# A nanobody against an Actinoplanes GNAT acetyltransferase domain

Target sequence: MAGADWTPDLSLEVHVAFQLRIVTDPPADLIRLGAVHEGELVGYVDLHGHEPRRRELGYVIGDSHRWGRGYGGAAARAGLAYGFGVLGLTEIWAEALTGNTASVRILQGLGMTEIDHGAPGPYRRFTISVGS

Starting nanobody: QVQLVESGGGLVQAGDSLTLSCAASGRTDSIDTAGWFRQHPGKEREFVASIFVSNGSTYYADSVKGRFTISRDDVKNMVYLQMNSLKPEDTAVYYCAALVLSSTDETATFYRYWGQGTQVTVSS

Backbone model:
């Protein structure tokens, strides 16, 4: 579920777009964070999986009237920063439905690289590893 | 590129306080997140605390909440870890870490830099 589009010019500062707040009592393989913007909960960011250094990124922006305002990209960016900077992950991956151009643009704009080209199914898979 | 140098480690007794410092140099204006990890003997590095540069949000491992405080001084390019009520299980090498967001016109890339570490030993 991705409907937000955020221009991927990350040379411009958007560093205060989201605060991430841990959601209590998630399923055992899920870390779910509330995406908060200007004191308001606008969606969720998920990092899920069982691997110690690798998780899947998901994000959801709650109200459809917020779609197209850059919240999806901001949430995805905040999720990457949390996964790498707090959880110590070395790799994060994500999937987008093949026809979901907005989500694909967001993931590509965040430096994620498409993998598993030609695999059957309706999803495109992207990955990013922290450098150095 | 960012270089990080930790200082302030040492030997203390249980219940003591200690402040770790991390001096950042290089492209410090690109730092997105700064933080501290620690490594116990024979184990992998584990998260301790982080601070987001954009809004000052802080995050802590459950084992240190209420005892440790992370802070940042932008003018000095310093990140601090105030450690209160230290326990023997806090004994570890502490590493400063910086997550750098490097942007071009078209994409962004995250890089993680580490300091060389500073030893903290807490005797009972």
């Amino acid at each position: 579920m991705a409907g937000a589009d955020w221009t991927p010019d990350l040379s411009l500062e958007v560093h205060v777009a989201f605060q991430l707040r841990i959601v209590t009592d998630p399923p055992a393989d899920l870390i779910r964070l509330g995406a908060v913007h200007e004191g308001e909960l606008v969606g969720y960011v998920d990092l899920h999986g069982h691997e110690p250094r690798r998780r899947e990124l998901g994000y959801v922006i709650g109200d459809s009237h917020r779609w197209g305002r850059g919240y999806g990209g901001a949430a995805a960016r905040a999720g990457l920063a949390y996964g790498f900077g707090v959880l110590g992950l070395t790799e994060i991956w994500a999937e987008a439905l093949t026809g979901n151009t907005a989500s694909v643009r967001i993931l590509q704009g965040l430096g994620m690289t498409e993998i598993d080209h030609g695999a059957p199914g309706p999803y495109r898979r992207f990955t990013i590893s922290v450098g150095s | 590129q960012v270089q990080l140098v930790e200082s302030g480690g040492g030997l203390v007794q249980a219940g003591d306080s200690l402040t770790l410092s991390c001096a950042a140099s290089g492209r410090t204006d690109s730092i997105d997140t700064a933080g501290w990890f620690r490594q116990h003997p024979g184990k992998e590095r584990e998260f301790v605390a982080s601070i987001f540069v954009s809004n000052g949000s802080t995050y802590y491992a459950d084992s240190v909440k209420g005892r440790f405080t992370i802070s940042r001084d932008d003018v000095k390019n310093m990140v601090y870890l105030q450690m209160n009520s230290l326990k023997p299980e806090d004994t570890a090498v502490y590493y400063c870490a910086a997550l750098v967001l490097s942007s071009t016109d078209e994409t962004a890339t995250f890089y993680r830099y580490w300091g060389q570490g500073t030893q903290v030993t807490v005797s009972s």

The site centres on the target helix carrying R77, L80, A81, Y82, F84 and V86, plus nearby loops. Numbering is sequential along each chain, not an antibody scheme. All structures and binding effects are computed, not measured.

Swaps are always in the binder. Each variant is built on and compared with the current lead, initially the starting nanobody.

## CDR2 and CDR3 along the helix

Q: Binder S54 has no steady contact, while L99 packs against target A81 and F84. Would S54→L/L99→F leave binding unaffected?

A: No, predicted binding drops, and the variant finds no reliable pose. Phenylalanine may crowd the helix, though either swap could be responsible.

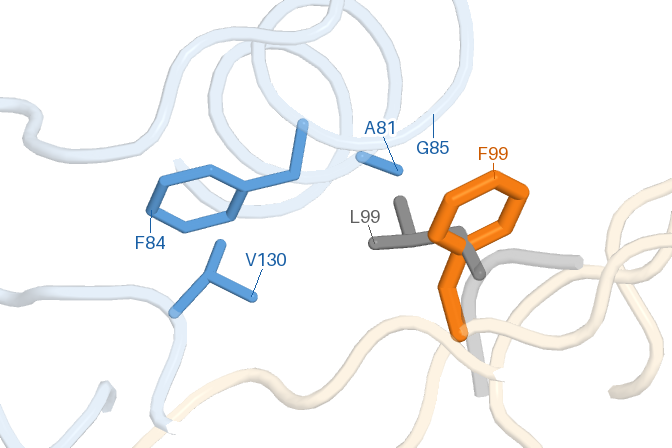
L99→F near target A81, F84 and G85, with the old side chain gray, the new one orange and target residues blue. Here and below, any dashes link polar atoms that lie close in one sampled model; the discussion ignores those that don't recur across predictions.

Q: Binder L99 and F110 both touch target A81 and F84; F110 also reaches L80 and forms a backbone hydrogen bond with G131. After L99→A/F110→L, how well does the nanobody bind?

A: Probably less well. Its placement is uncertain, and shrinking both side chains plausibly leaves the hydrophobic patch underfilled.

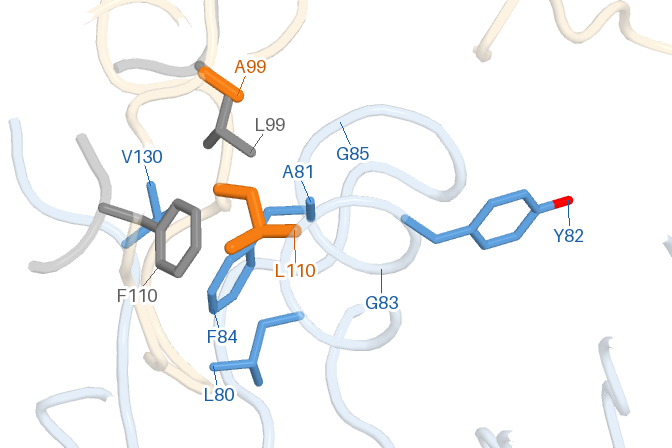
L99→A/F110→L overlaid on the earlier pose, near target L80, A81 and F84.

Q: Binder F52 rests on target A81 and Y82, and A108 grazes L10 and G109–G111. Does binding go down with F52→Y/A108→S?

A: Yes, it is predicted to fall, with no dependable pose. Each swap adds a hydroxyl, which can be costly to bury without a partner.

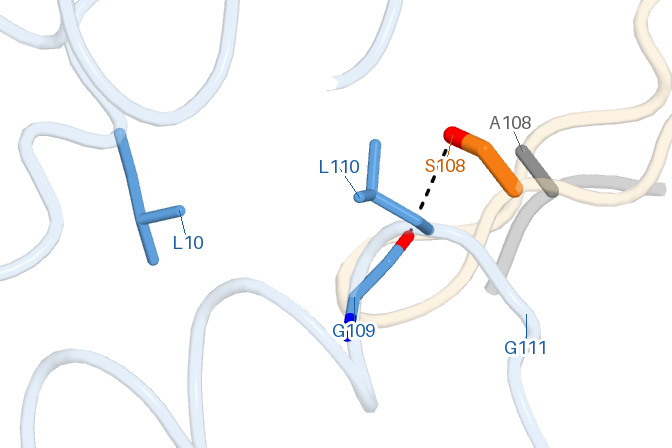
A108→S near target L10, G109, L110 and G111.

Q: Binder E106 has no lasting contact with the target. Is binding enhanced by E106→Y?

A: No, modelled binding is diminished and the docking is unsettled. The contacts do not explain why.

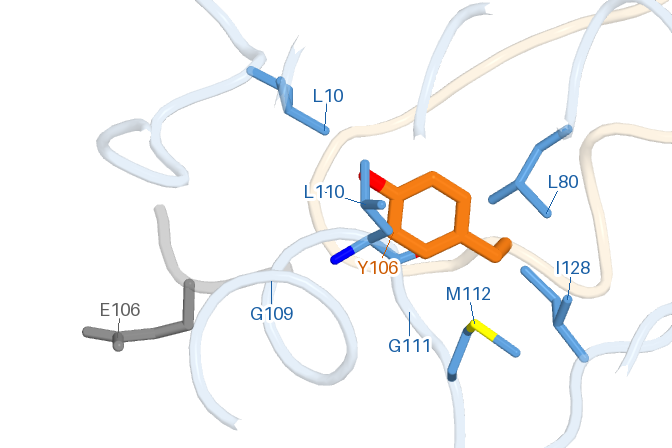
E106→Y overlaid on the earlier pose, near target L10, L110 and I128.

## Around target R77 and A81

Q: Binder D32 forms a salt bridge with target R77, and F110 covers L80, A81 and F84. What is the likely effect of D32→W/F110→M?

A: Likely a loss in binding, with no trustworthy pose. The salt bridge and the ring at 110 go together, so their effects cannot be separated.

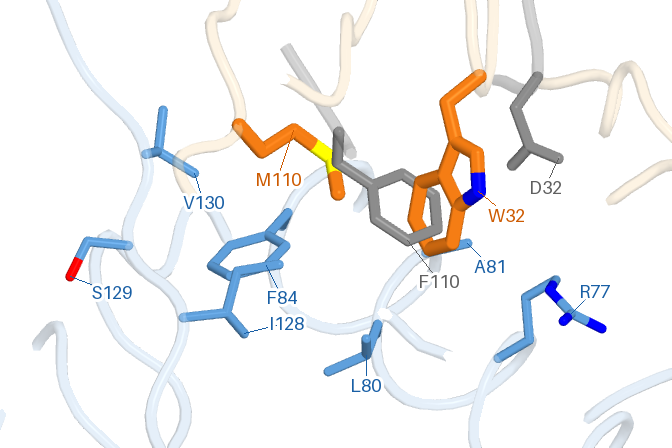
D32→W/F110→M near target R77, L80, A81 and F84.

Q: Binder F52 and F110 both lie against the target helix at A81. Does F52→P/F110→R lose affinity?

A: Yes, predicted affinity falls and no clear binding mode emerges. Proline may distort CDR2, and charged arginine probably suits the nonpolar patch poorly.

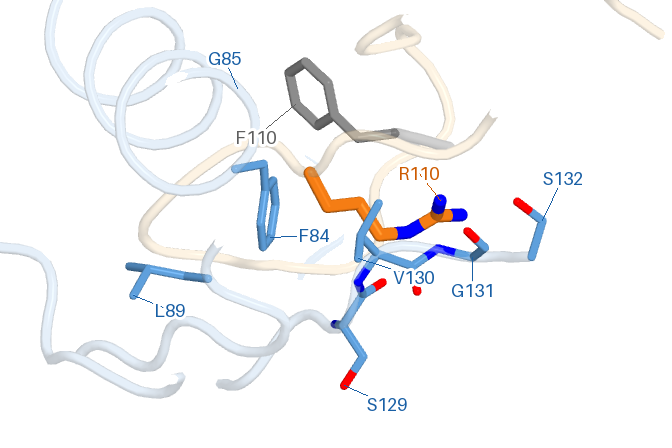
F110→R overlaid on the earlier pose, near target F84, V130 and G131.

Q: Binder D32 pairs with target R77. Would D32→L alone leave binding unaffected?

A: No, predicted binding rises sharply, and this variant becomes the current lead. L32 only brushes target A81, while binder L99 gains contact with G85. The salt bridge goes, as do binder N55's hydrogen bond to target F18 and binder Y59's packing on target L20. A nonpolar neighbour may suit the helix better than a charge, but the contacts hardly explain so large a gain.

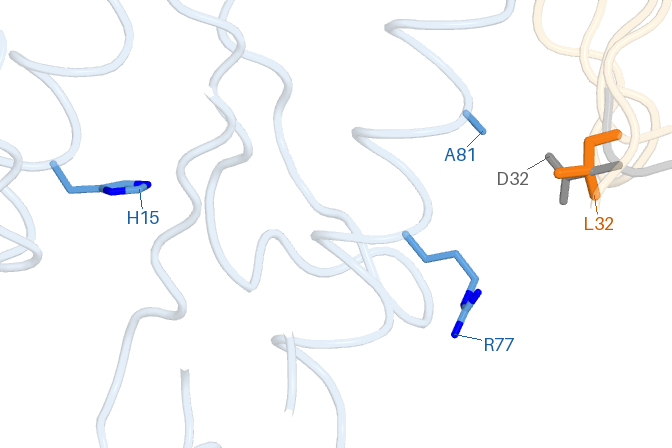
D32→L near target H15, R77 and A81.

## The helix end and neighbouring loops

Q: Binder S50 skims target G85 and V86. Binder R112 hydrogen-bonds to the target backbone at F84, L89 and G131, and packs on G88 and V130. After S50→I/R112→W, how well does the nanobody bind?

A: Probably far less well, and it cannot be placed reliably. Tryptophan cannot reproduce arginine's fan of hydrogen-bond donors, and isoleucine may be too bulky at 50.

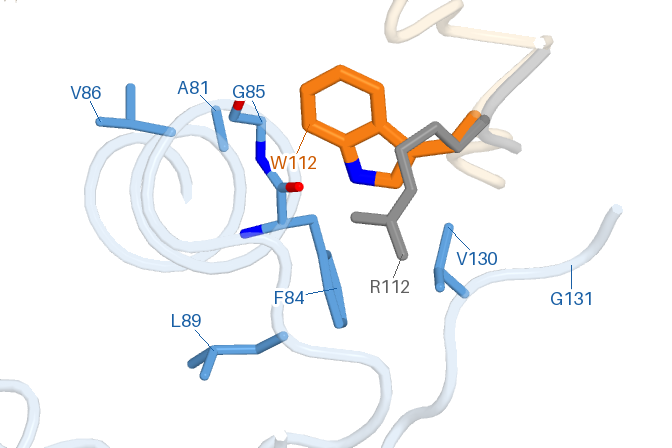
R112→W overlaid on the earlier pose, near target F84, L89 and G131.

Q: Binder F110 now sits against target L80, F84 and I128. Does binding go down with F110→L alone?

A: Yes, steeply in the prediction, leaving no convincing pose. Leucine is also hydrophobic, so the patch seems to need the breadth of an aromatic ring.

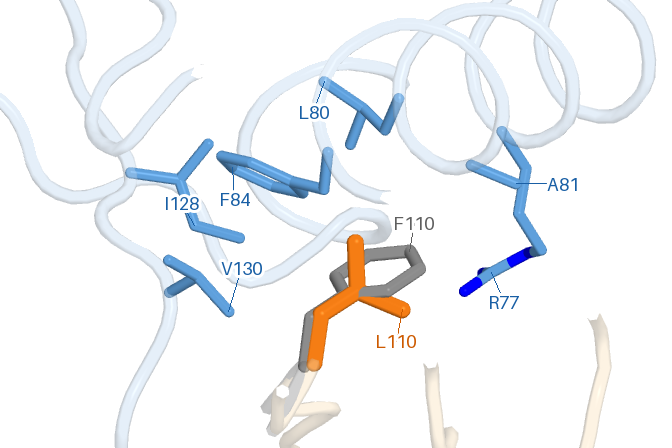
F110→L overlaid on the earlier pose, near target L80, F84 and I128.

Q: Binder N55 now lacks a steady contact, and A108 lightly touches target R77, G109–G111 and I128. Is binding enhanced by N55→S/A108→T?

A: Yes, predicted binding improves, and both swaps join the current lead. T108 packs on target L110, S55 grazes F18 and Q19, and binder L99 loses its G85 contact. Threonine's methyl may add packing that alanine and serine cannot, though neither swap is tested alone.

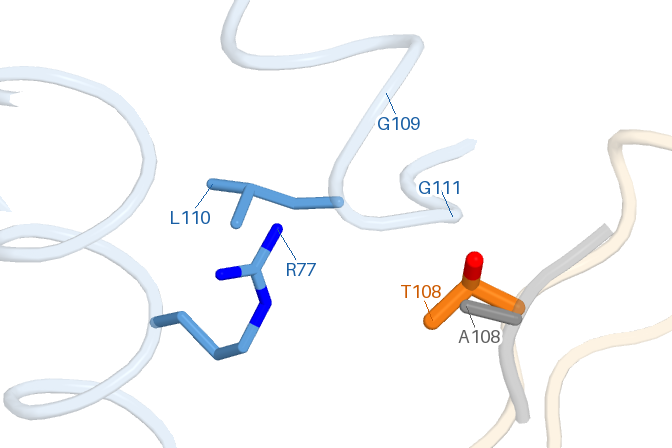
A108→T near target R77, G109, L110 and G111.

Q: Binder T33 is in glancing contact with target A81 and G85, while F110 covers L80, F84 and I128. What is the likely effect of T33→I/F110→S?

A: Likely a large loss in binding, with the pose unresolved. Serine probably leaves the hydrophobic patch bare; the part played by I33 is unknown.

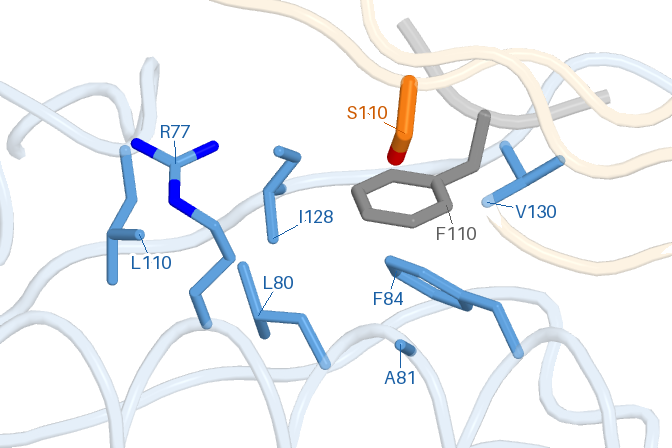
F110→S near target L80, F84 and I128.

Q: Binder S50 just reaches target G85 and V86, and L101 just reaches R77. Does S50→N/L101→G lose affinity?

A: Yes, predicted affinity falls heavily, and the model settles on no pose. Such light contacts explain little, but asparagine may crowd position 50, or glycine may loosen CDR3.

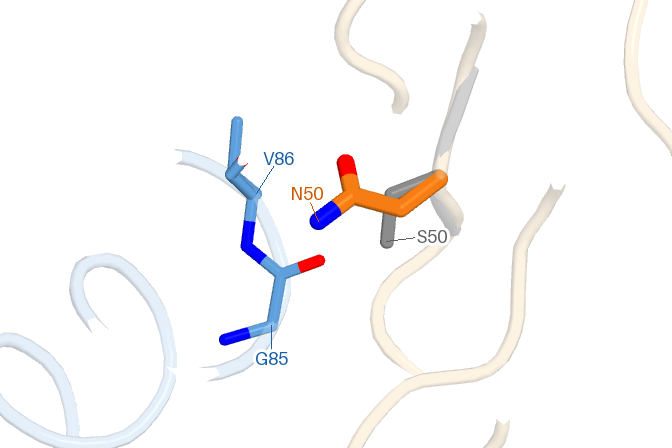
S50→N overlaid on the earlier pose, near target G85 and V86.

## Around target Y82 and F84

Q: Binder Y59 hydrogen-bonds to the backbone of target L20 and packs on L20, Y82 and V86. Would Y59→K leave binding unaffected?

A: No, computed binding drops. K59 keeps Y82 and V86 but loses L20. Binder F52 also leaves target A81, while binder R45 gains a backbone hydrogen bond to target R53. Lysine seems to mimic only part of tyrosine's packing.

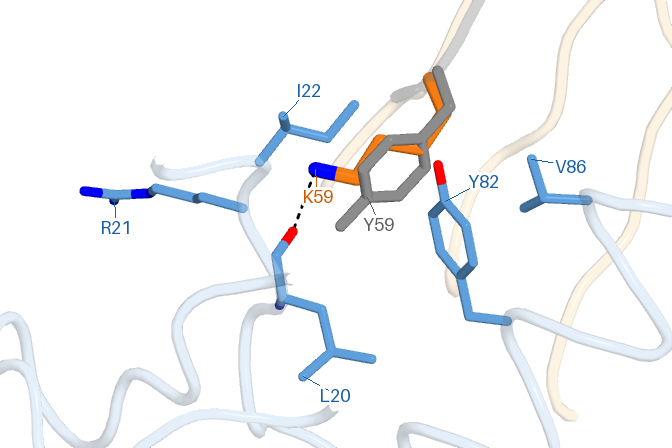
Y59→K near target L20, Y82 and V86.

Q: Binder L99 nestles against target A81 and F84. After L99→F alone, how well does the nanobody bind?

A: Probably much less well, with no credible pose. The space beside the helix appears to fit leucine but not a larger, rigid ring.

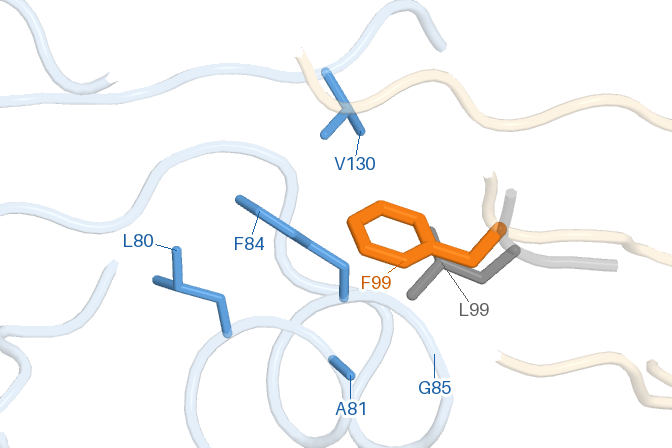
L99→F near target A81, F84 and G85.

Q: Binder F110 contacts target L80, F84 and I128, with a backbone hydrogen bond to G131, which binder Y111 also touches. Does binding go down with F110→W/Y111→S?

A: No, predicted binding goes up, and this variant becomes the current lead. W110 keeps that packing, adds target R77 and A81, and hydrogen-bonds to the backbone of target L110. S111 merely skims target V130.

Elsewhere, binder L32 packs on target A81, T108 hydrogen-bonds to the G109 backbone, and W114 meets S132. The backbone-to-backbone bonds from binder 110 and R112 to target G131 are lost. The broader indole and its NH plausibly drive the gain, although S111 may contribute.

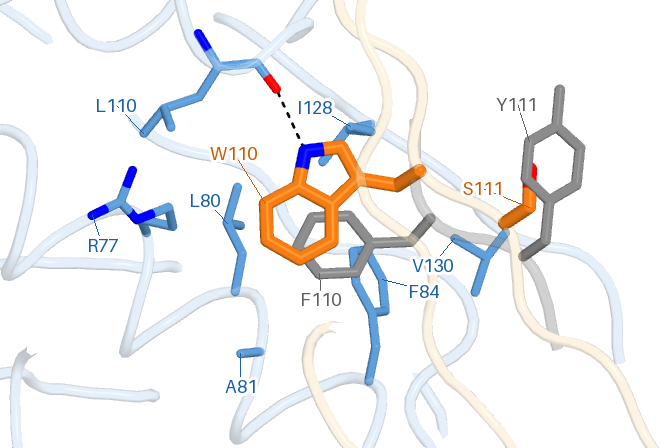
F110→W/Y111→S near target R77, L80, F84, L110 and I128.

## What this target wants

The best design overall carries D32→L/N55→S/A108→T/F110→W/Y111→S. It has a confidently modelled interface and is predicted to bind far better than the start.

Final nanobody: QVQLVESGGGLVQAGDSLTLSCAASGRTDSILTAGWFRQHPGKEREFVASIFVSSGSTYYADSVKGRFTISRDDVKNMVYLQMNSLKPEDTAVYYCAALVLSSTDETTTWSRYWGQGTQVTVSS

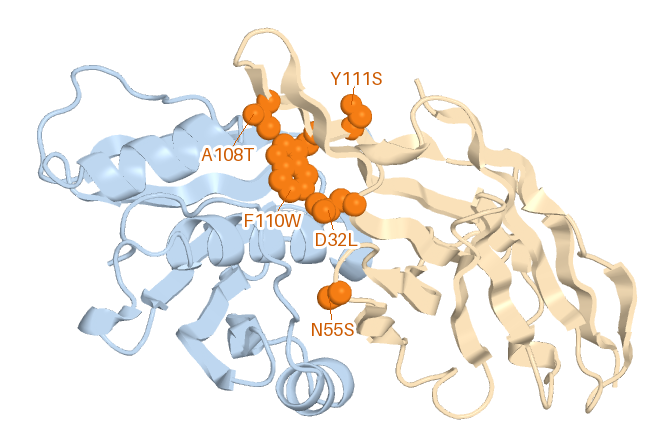
The final complex, with the target pale blue, the binder pale orange and the changed side chains as orange spheres.

The predictions favor hydrophobic cover for the target helix: a large aromatic at binder 110 over target L80, F84 and I128, and leucines at binder 32 and 99 beside target A81. They also favor tyrosine at binder 59 against target Y82 and V86; in the final model it hydrogen-bonds to the backbone of target V14.

Binder R112 bonds to the target backbone at F84, L89 and G131, T108 meets target G109–G111, and F52 and L101 line the helix, though none is tested alone. The untested framework residues F37, F47 and E44 contact target G88, V86 and R53, respectively.

The predictions argue against non-aromatic residues at binder 110, phenylalanine at 99, lysine at 59 and tyrosine at 106, and more tentatively against enlarging S50. They give no reason to preserve the salt bridge from binder D32 to target R77.